Shaping a nanobody against pyridoxamine 5'-phosphate oxidase

The starting design is a nanobody that sets its CDR2 loop against a helix and neighbouring strands of the target, pyridoxamine 5'-phosphate oxidase from Micrococcaceae, while CDR3 holds an adjacent loop. Every structure and binding outcome here comes from a predictive model, and none has been measured.

Target sequence: MMFEHDNPILELTDDQSWKLLKNTSHGRIVLTAAGETDIFPINYMVHDAVLLMRSAPGTKLAEITINENVVFETDGITSEEAWSVVVKGTARVLQSGEEIAEAESLGLKTWIPTMKDFYIEVKPERISGRHFILGDQPERF

Starting nanobody: QVQLQESGGGLVQAGGSLRLSCAVSGITIKDGANYWYRQAPGKQRELVAIILWADITIYADSAKGRFTISRDNTKNTVYLQMDNLKPEDTAVYYCNAKFRRQNYWGQGTQVTVSS

Here is the predicted structure of the unmutated complex.
Amino acid sequence: MMFEHDNPILELTDDQSWKLLKNTSHGRIVLTAAGETDIFPINYMVHDAVLLMRSAPGTKLAEITINENVVFETDGITSEEAWSVVVKGTARVLQSGEEIAEAESLGLKTWIPTMKDFYIEVKPERISGRHFILGDQPERF
Amino acid sequence: QVQLQESGGGLVQAGGSLRLSCAVSGITIKDGANYWYRQAPGKQRELVAIILWADITIYADSAKGRFTISRDNTKNTVYLQMDNLKPEDTAVYYCNAKFRRQNYWGQGTQVTVSS
Repeated sequence: MMFEHDNPILELTDDQSWKLLKNTSHGRIVLTAAGETDIFPINYMVHDAVLLMRSAPGTKLAEITINENVVFETDGITSEEAWSVVVKGTARVLQSGEEIAEAESLGLKTWIPTMKDFYIEVKPERISGRHFILGDQPERF
Repeated sequence: QVQLQESGGGLVQAGGSLRLSCAVSGITIKDGANYWYRQAPGKQRELVAIILWADITIYADSAKGRFTISRDNTKNTVYLQMDNLKPEDTAVYYCNAKFRRQNYWGQGTQVTVSS
């Protein structure tokens, strides 16, 4: 059933979802604090089974401090496929100089170098991925 | 113009292995979805394996654990490694590529597995 050409939706295994996470470098983080939900575009990388993100100063720092439970999403689309991965987990802002230096050594860069950038680590607790095959019904032979 | 050319089929004893190749010209396979289908005599064409973006692979139950789809983007070629072949795998194998909502098919290559 799931291997029919016209089944447009595939639920991914955890391993497949991690492959997508490792092959994308941007997404959005969803933060909820004090009854307000905000969504922010963000660059990230996978490191040691966590997501590392770099962000300019702003409201994200306060929202993560209030509520560490976050949702991260990344997706992509080509002419033939679309996919998305949702990560639910806990976030923390890296604060020690040692942690920040390690994060910077991994190549997580900024467009505008400032001493005020901060790093976010998201520890995944649940990961789910979906893949969509785009297009018309296959031709019959 | 787009062309898909399969090769690597033939006659093999049960338990043996074959590697099918699908050379693609006219489009790039890197960002597309690529498929292997097969059609046995008197049966409908059936999907065998899919390779998707980020090299995510999906297999029919009959192929899982025995067949491996892969691709070499520098050679623009898709492969199907078939191990532990069974007489039930006897079929014409077709590669298929989807690109910009169009389906492109190869001519097929015969695989015959004798007992």

Numbering runs sequentially along each chain, without an antibody scheme. Binder W53, A54 and I56 cover the target helix at Q16, L20 and N23, while binder R100 and R101 hydrogen-bond to target S79 and E80.

1. What happens with D to W at position 55, F to N at 99 and R to I at 101? The first two graze target K19 and E80, and the arginine bonds to target S79 and E80. The substitutions are predicted to diminish binding sharply. No reliable pose emerges, possibly because the arginine's bond to S79 is gone, though any of the three could be responsible.

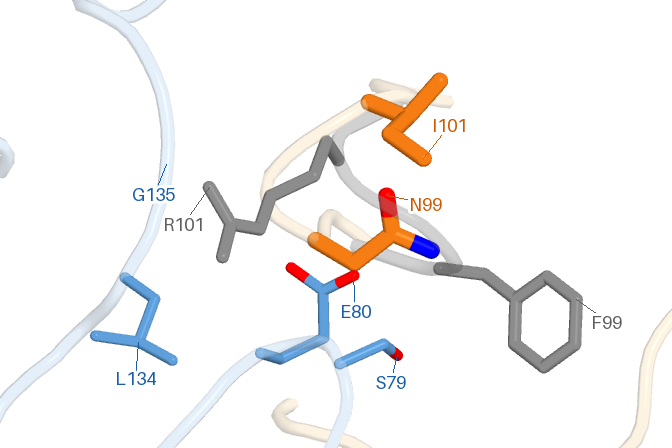
R to I at 101 and F to N at 99, overlaid on the earlier pose, with old side chains gray, new ones orange and target S79, E80, L134 and G135 blue. Dashes in these pictures mark polar contacts in a single prediction; only those that persist from model to model count as bonds in the text.

2. What about A to V at position 33, where alanine only just reaches target E81? This is predicted to boost binding, and it becomes the best design so far. Valine rests against E81, probably filling a small gap, while binder Y37 gains target P138 and binder K98 gains target I133 and D136.

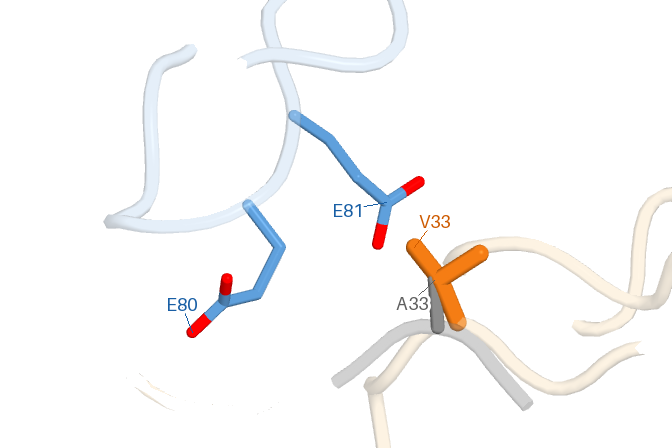
A to V at 33, beside target E80 and E81.

3. How do V to K at position 33 and A to D at 54 fare, replacing residues that lie against target E81 and N23? Predicted binding diminishes steeply, and the nanobody cannot be placed with confidence. Lysine might seem to suit a glutamate, but both sites may be too snug for charged groups.

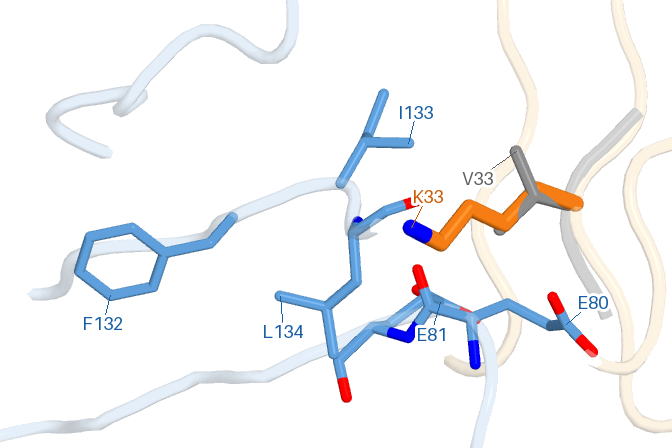
V to K at 33, overlaid on the earlier pose near target E80, E81 and I133.

4. Binder I58 touches target L10, so what follows from I to Y at position 58? It is predicted to diminish binding. Tyrosine keeps L10, adds target F3 and hydrogen-bonds to target Q16, but binder I56 loses target K19. A ring pointing this way may disturb its neighbour's seat on the helix.

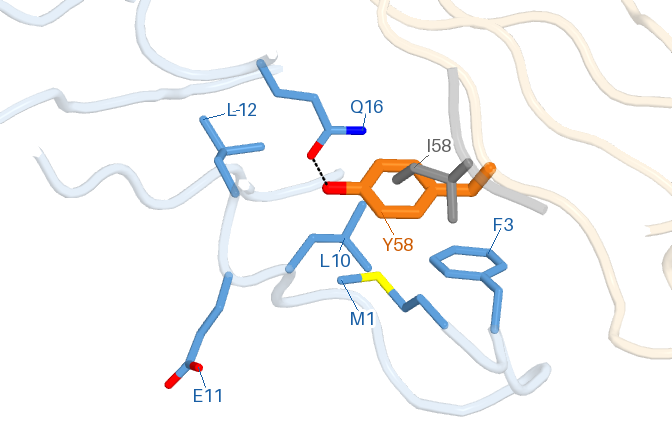
I to Y at 58, among target F3, L10 and Q16.

5. What comes of L to M at position 52, N to R at 103 and Y to F at 104? The leucine meets target H131 and I133, the asparagine holds target D136 through P138, and the tyrosine has no steady partner. Binding is predicted to diminish greatly. Methionine keeps the leucine's contacts, but arginine bonds to the backbone of target D6 and the pose shifts. Releasing the stretch around P138 is a plausible cost.

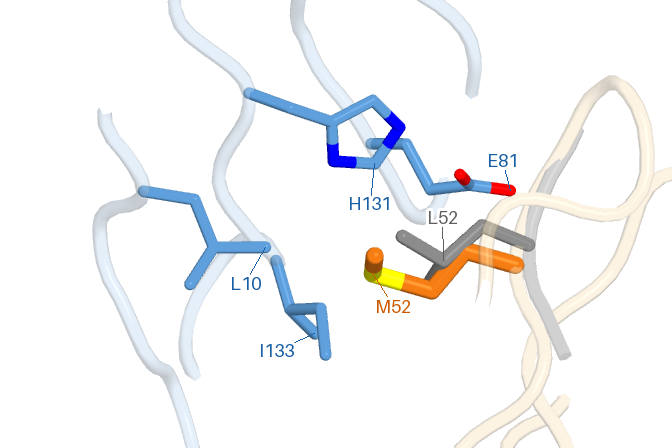
L to M at 52, near target E81, H131 and I133.

6. And I to F at position 58, N to F at 96 and Y to I at 104? The old residues touch target L10, skim target P138 and lack a lasting contact, respectively. The set is predicted to diminish binding. Binder F58 spreads over target M1, F3, L10, L12 and Q16, yet contacts with target I133, D136 and P138 are lost elsewhere, perhaps outweighing that gain.

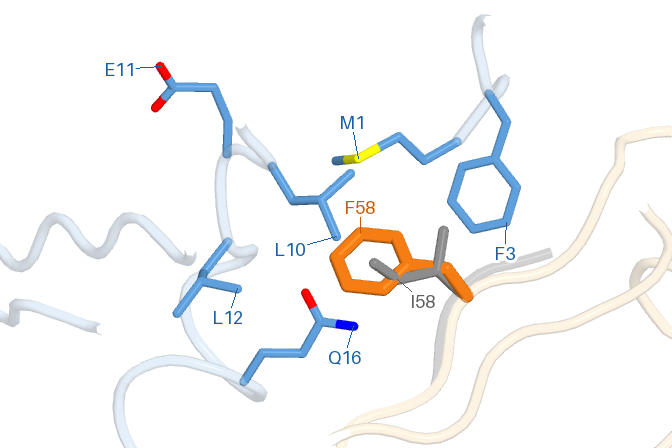
I to F at 58, among target M1, F3, L10, L12 and Q16.

7. What do Y to H at position 35, D to S at 55 and T to D at 57 bring? The first two brush target I133 and K19, and the threonine's backbone bonds to target Q16. Predicted binding is about unchanged, so they are not kept. Binder S55 hydrogen-bonds to K19 and binder D57 forms a salt bridge with it, but such pairings may gain little over contact with water.

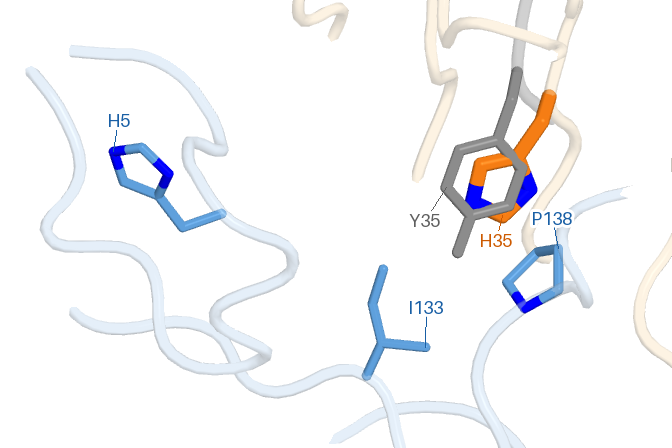
Y to H at 35, near target H5, I133 and P138.

8. Where do I to V at position 50, N to L at 96 and R to Y at 101 lead? The isoleucine meets target I133, the asparagine skims target P138, and the arginine links target S79 and E80 with L134 and G135. This round is predicted to diminish binding. Leucine settles against P138, but valine falls short of I133 and tyrosine keeps only S79, suggesting that reach matters.

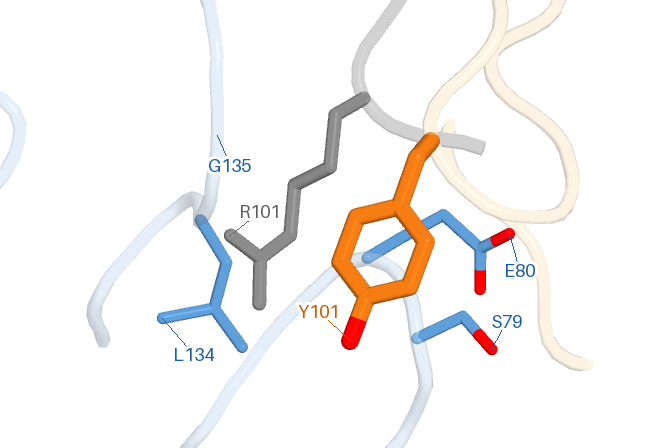
R to Y at 101, with target S79, E80, L134 and G135.

9. What of W to I at position 53 with A to V at 54? Tryptophan covers target L20, N23, T24 and W83, with a backbone bond to target E81, and alanine touches N23. The pair is predicted to boost binding and is carried forward. Isoleucine keeps that bond and leans on E81, while valine spans target K19, L20 and N23. Two medium, branched side chains may fit this surface better than one large and one tiny.

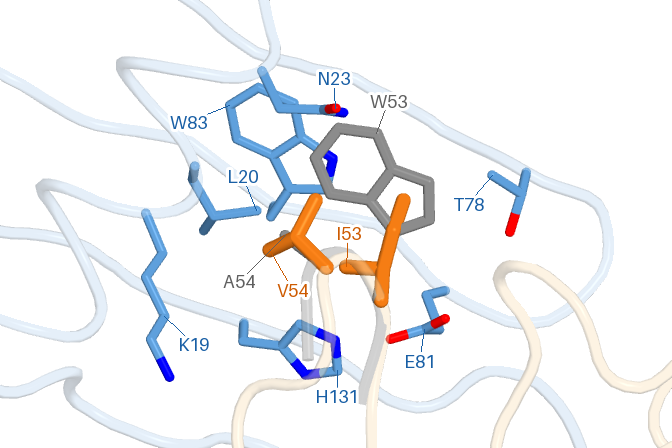
W to I at 53 and A to V at 54, with target K19, L20, N23, E81 and W83.

10. How does the design take I to N at position 58, K to Y at 98 and F to Y at 99? The isoleucine touches target F3 and L10, the lysine lies along target E80 and I133 and bonds to D136, and the phenylalanine grazes E80. Together they are predicted to boost binding, giving a new best design so far. Binder Y98 retains E80 and I133 and bonds to the backbone of target L134, while binder N58 keeps L10 and Y99 stays peripheral. The ring at 98 is a plausible contributor, though this round does not isolate it.

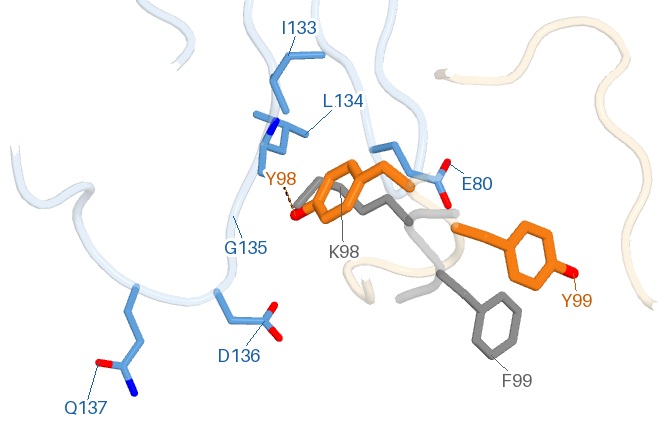
K to Y at 98 and F to Y at 99, with target E80, I133, L134 and D136.

11. What follows from I to V at position 56, Y to F at 98 and R to N at 100? The isoleucine covers target L12, Q16 and L20, the tyrosine bonds to target L134, and the arginine's backbone bonds to target E80. Binding is predicted to diminish. The E80 bond survives, but valine reaches only Q16 and phenylalanine has no hydroxyl for L134. Either loss could explain the result.

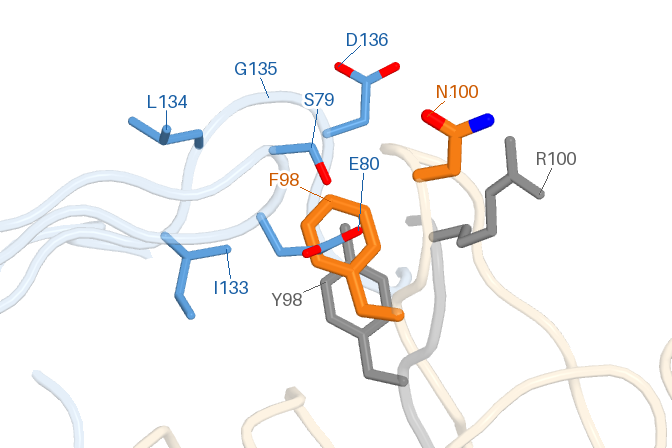
Y to F at 98 and R to N at 100, with target E80, I133 and L134.

12. And I to H at position 56 alone, on that same patch of target L12, Q16 and L20? It is predicted to diminish binding severely. Histidine touches all three and bonds to the Q16 backbone, but binder T57 loses its own bond to Q16. A polar ring is probably a poor partner for the two leucines.

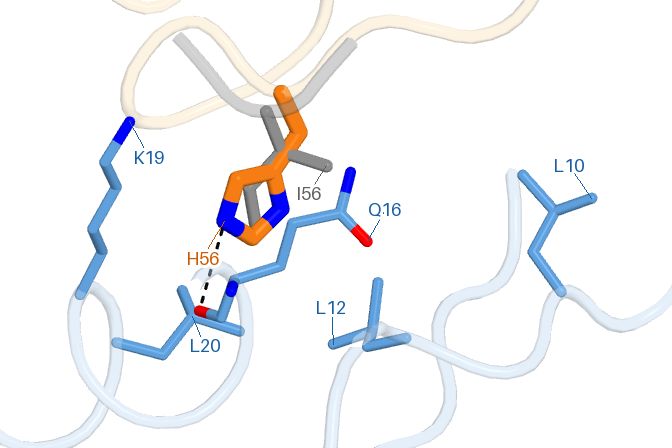
I to H at 56, with target L12, Q16 and L20.

13. Binder N103 now hydrogen-bonds to target H5, so what does N to L at position 103 do? Predicted binding holds roughly level, and asparagine stays. Leucine merely brushes target Q137, and the pose shifts, bringing binder L47 and I50 onto target F141. These new contacts may offset the lost bond.

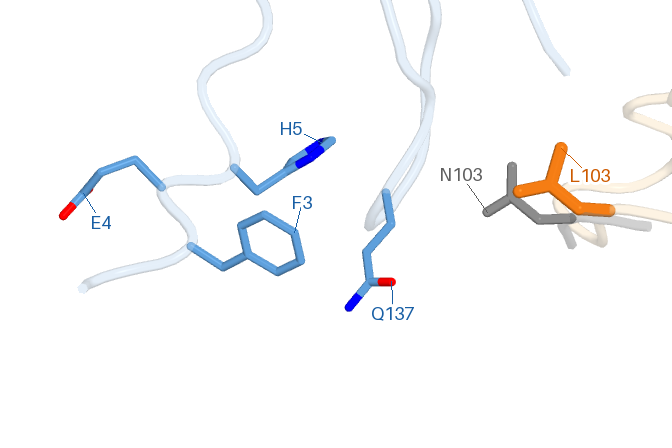
N to L at 103, near target H5 and Q137.

14. What results from L to S at position 52 with Y to F at 98, where leucine rests on target H131 and tyrosine bonds to target L134? The pair is predicted to diminish binding heavily. Serine bonds to target E81 and H131, but the L134 bond goes, binder V33 leaves E81, and binder V54 leaves target K19 and N23. The new polar bonds seem a poor trade for close nonpolar contact.

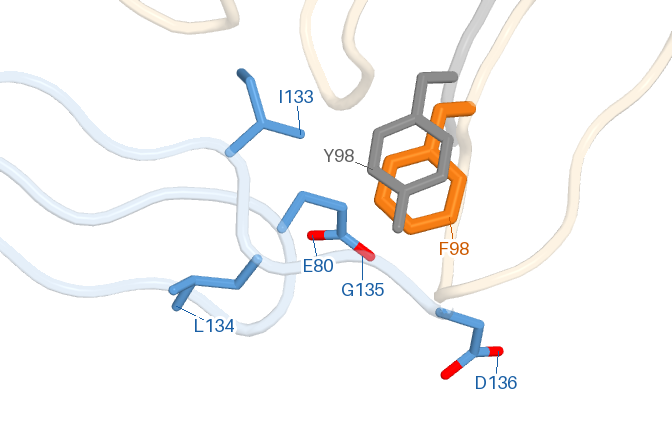
Y to F at 98, with target E80, I133 and L134.

15. How about G to S at position 32 and N to R at 58, which respectively graze target E81 and touch target L10? They are predicted to diminish binding. Serine finds no steady partner, while arginine bonds to the backbone of target N7 and I9. Binder V33 and V54 lose the same contacts as in round 14, so the loops may be drawn out of place.

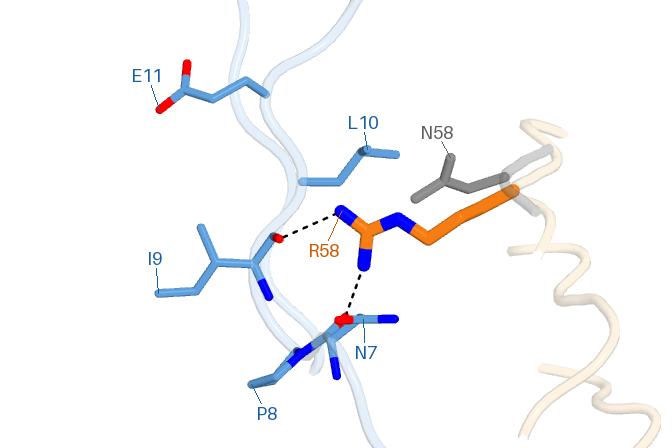
N to R at 58, beside target N7, I9 and L10.

16. What happens with Y to H at position 35, I to D at 56 and N to R at 96? The tyrosine and, faintly, the asparagine touch target H5, and the isoleucine covers target L12, Q16 and L20. Predicted binding diminishes drastically, leaving no dependable pose. A charge against the leucines is a likely cause, in keeping with round 12, although the other substitutions may contribute.

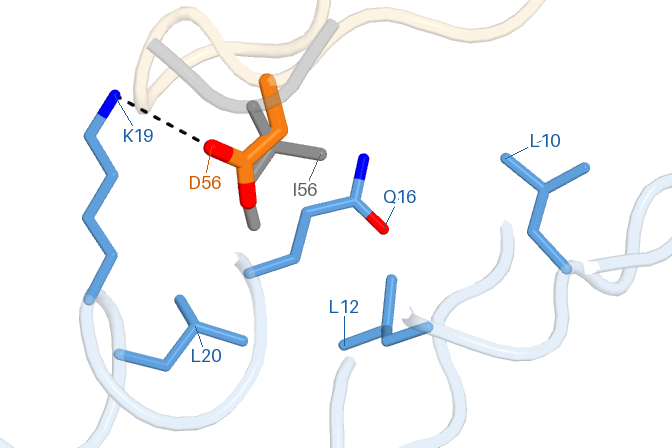
I to D at 56, overlaid on the earlier pose near target L12, Q16 and L20.

17. What does N to Y at position 58 do, where asparagine touches target L10? It is predicted to boost binding and is kept. Tyrosine lies on target P8 and L10, binder Y35 gains a bond to target N7, and binder I50 meets target P8 and I133. In round 4 this ring reached toward target Q16 instead, so the intervening substitutions may allow it a better seat.

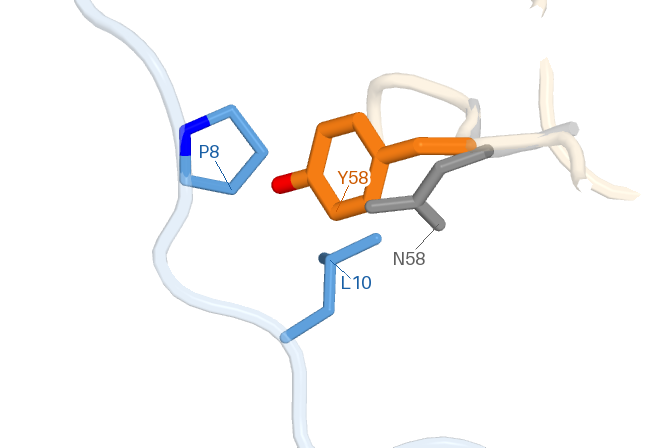
N to Y at 58, beside target P8 and L10.

The best design overall comes from round 17 and is predicted to bind far better than the start. It carries V33, I53, V54, Y58, Y98 and Y99.

Final nanobody: QVQLQESGGGLVQAGGSLRLSCAVSGITIKDGVNYWYRQAPGKQRELVAIILIVDITYYADSAKGRFTISRDNTKNTVYLQMDNLKPEDTAVYYCNAYYRRQNYWGQGTQVTVSS

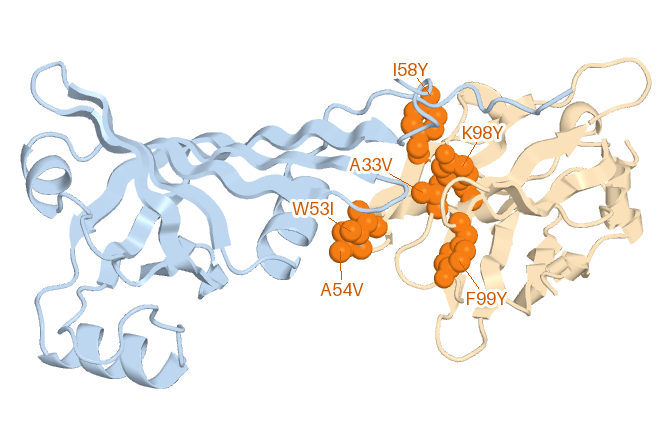
The whole final complex, with the target pale blue, the binder pale orange and side chains that differ from the start as orange spheres.

So what does this target want? The predictions favor medium nonpolar side chains at the core: binder V54 and I56 on the helix around target L20, binder V33 and I53 against target E81, and binder I50 and L52 over target I133. They also favor binder Y58 on target P8 and L10, with binder Y98 and R101 bonding to the target backbone at L134, S79 and G135. Backbone bonds from binder positions 53, 57 and 100 complete the hold.

The predictions argue most directly against a polar residue at binder position 56. With less certainty, since those substitutions come in groups, they discourage charges at 33 and 54, smaller side chains at 50, 52 and 56, and losing the hydroxyl at 98 or the arginine at 101. Added contacts tend to be favored only when the existing ones stay seated.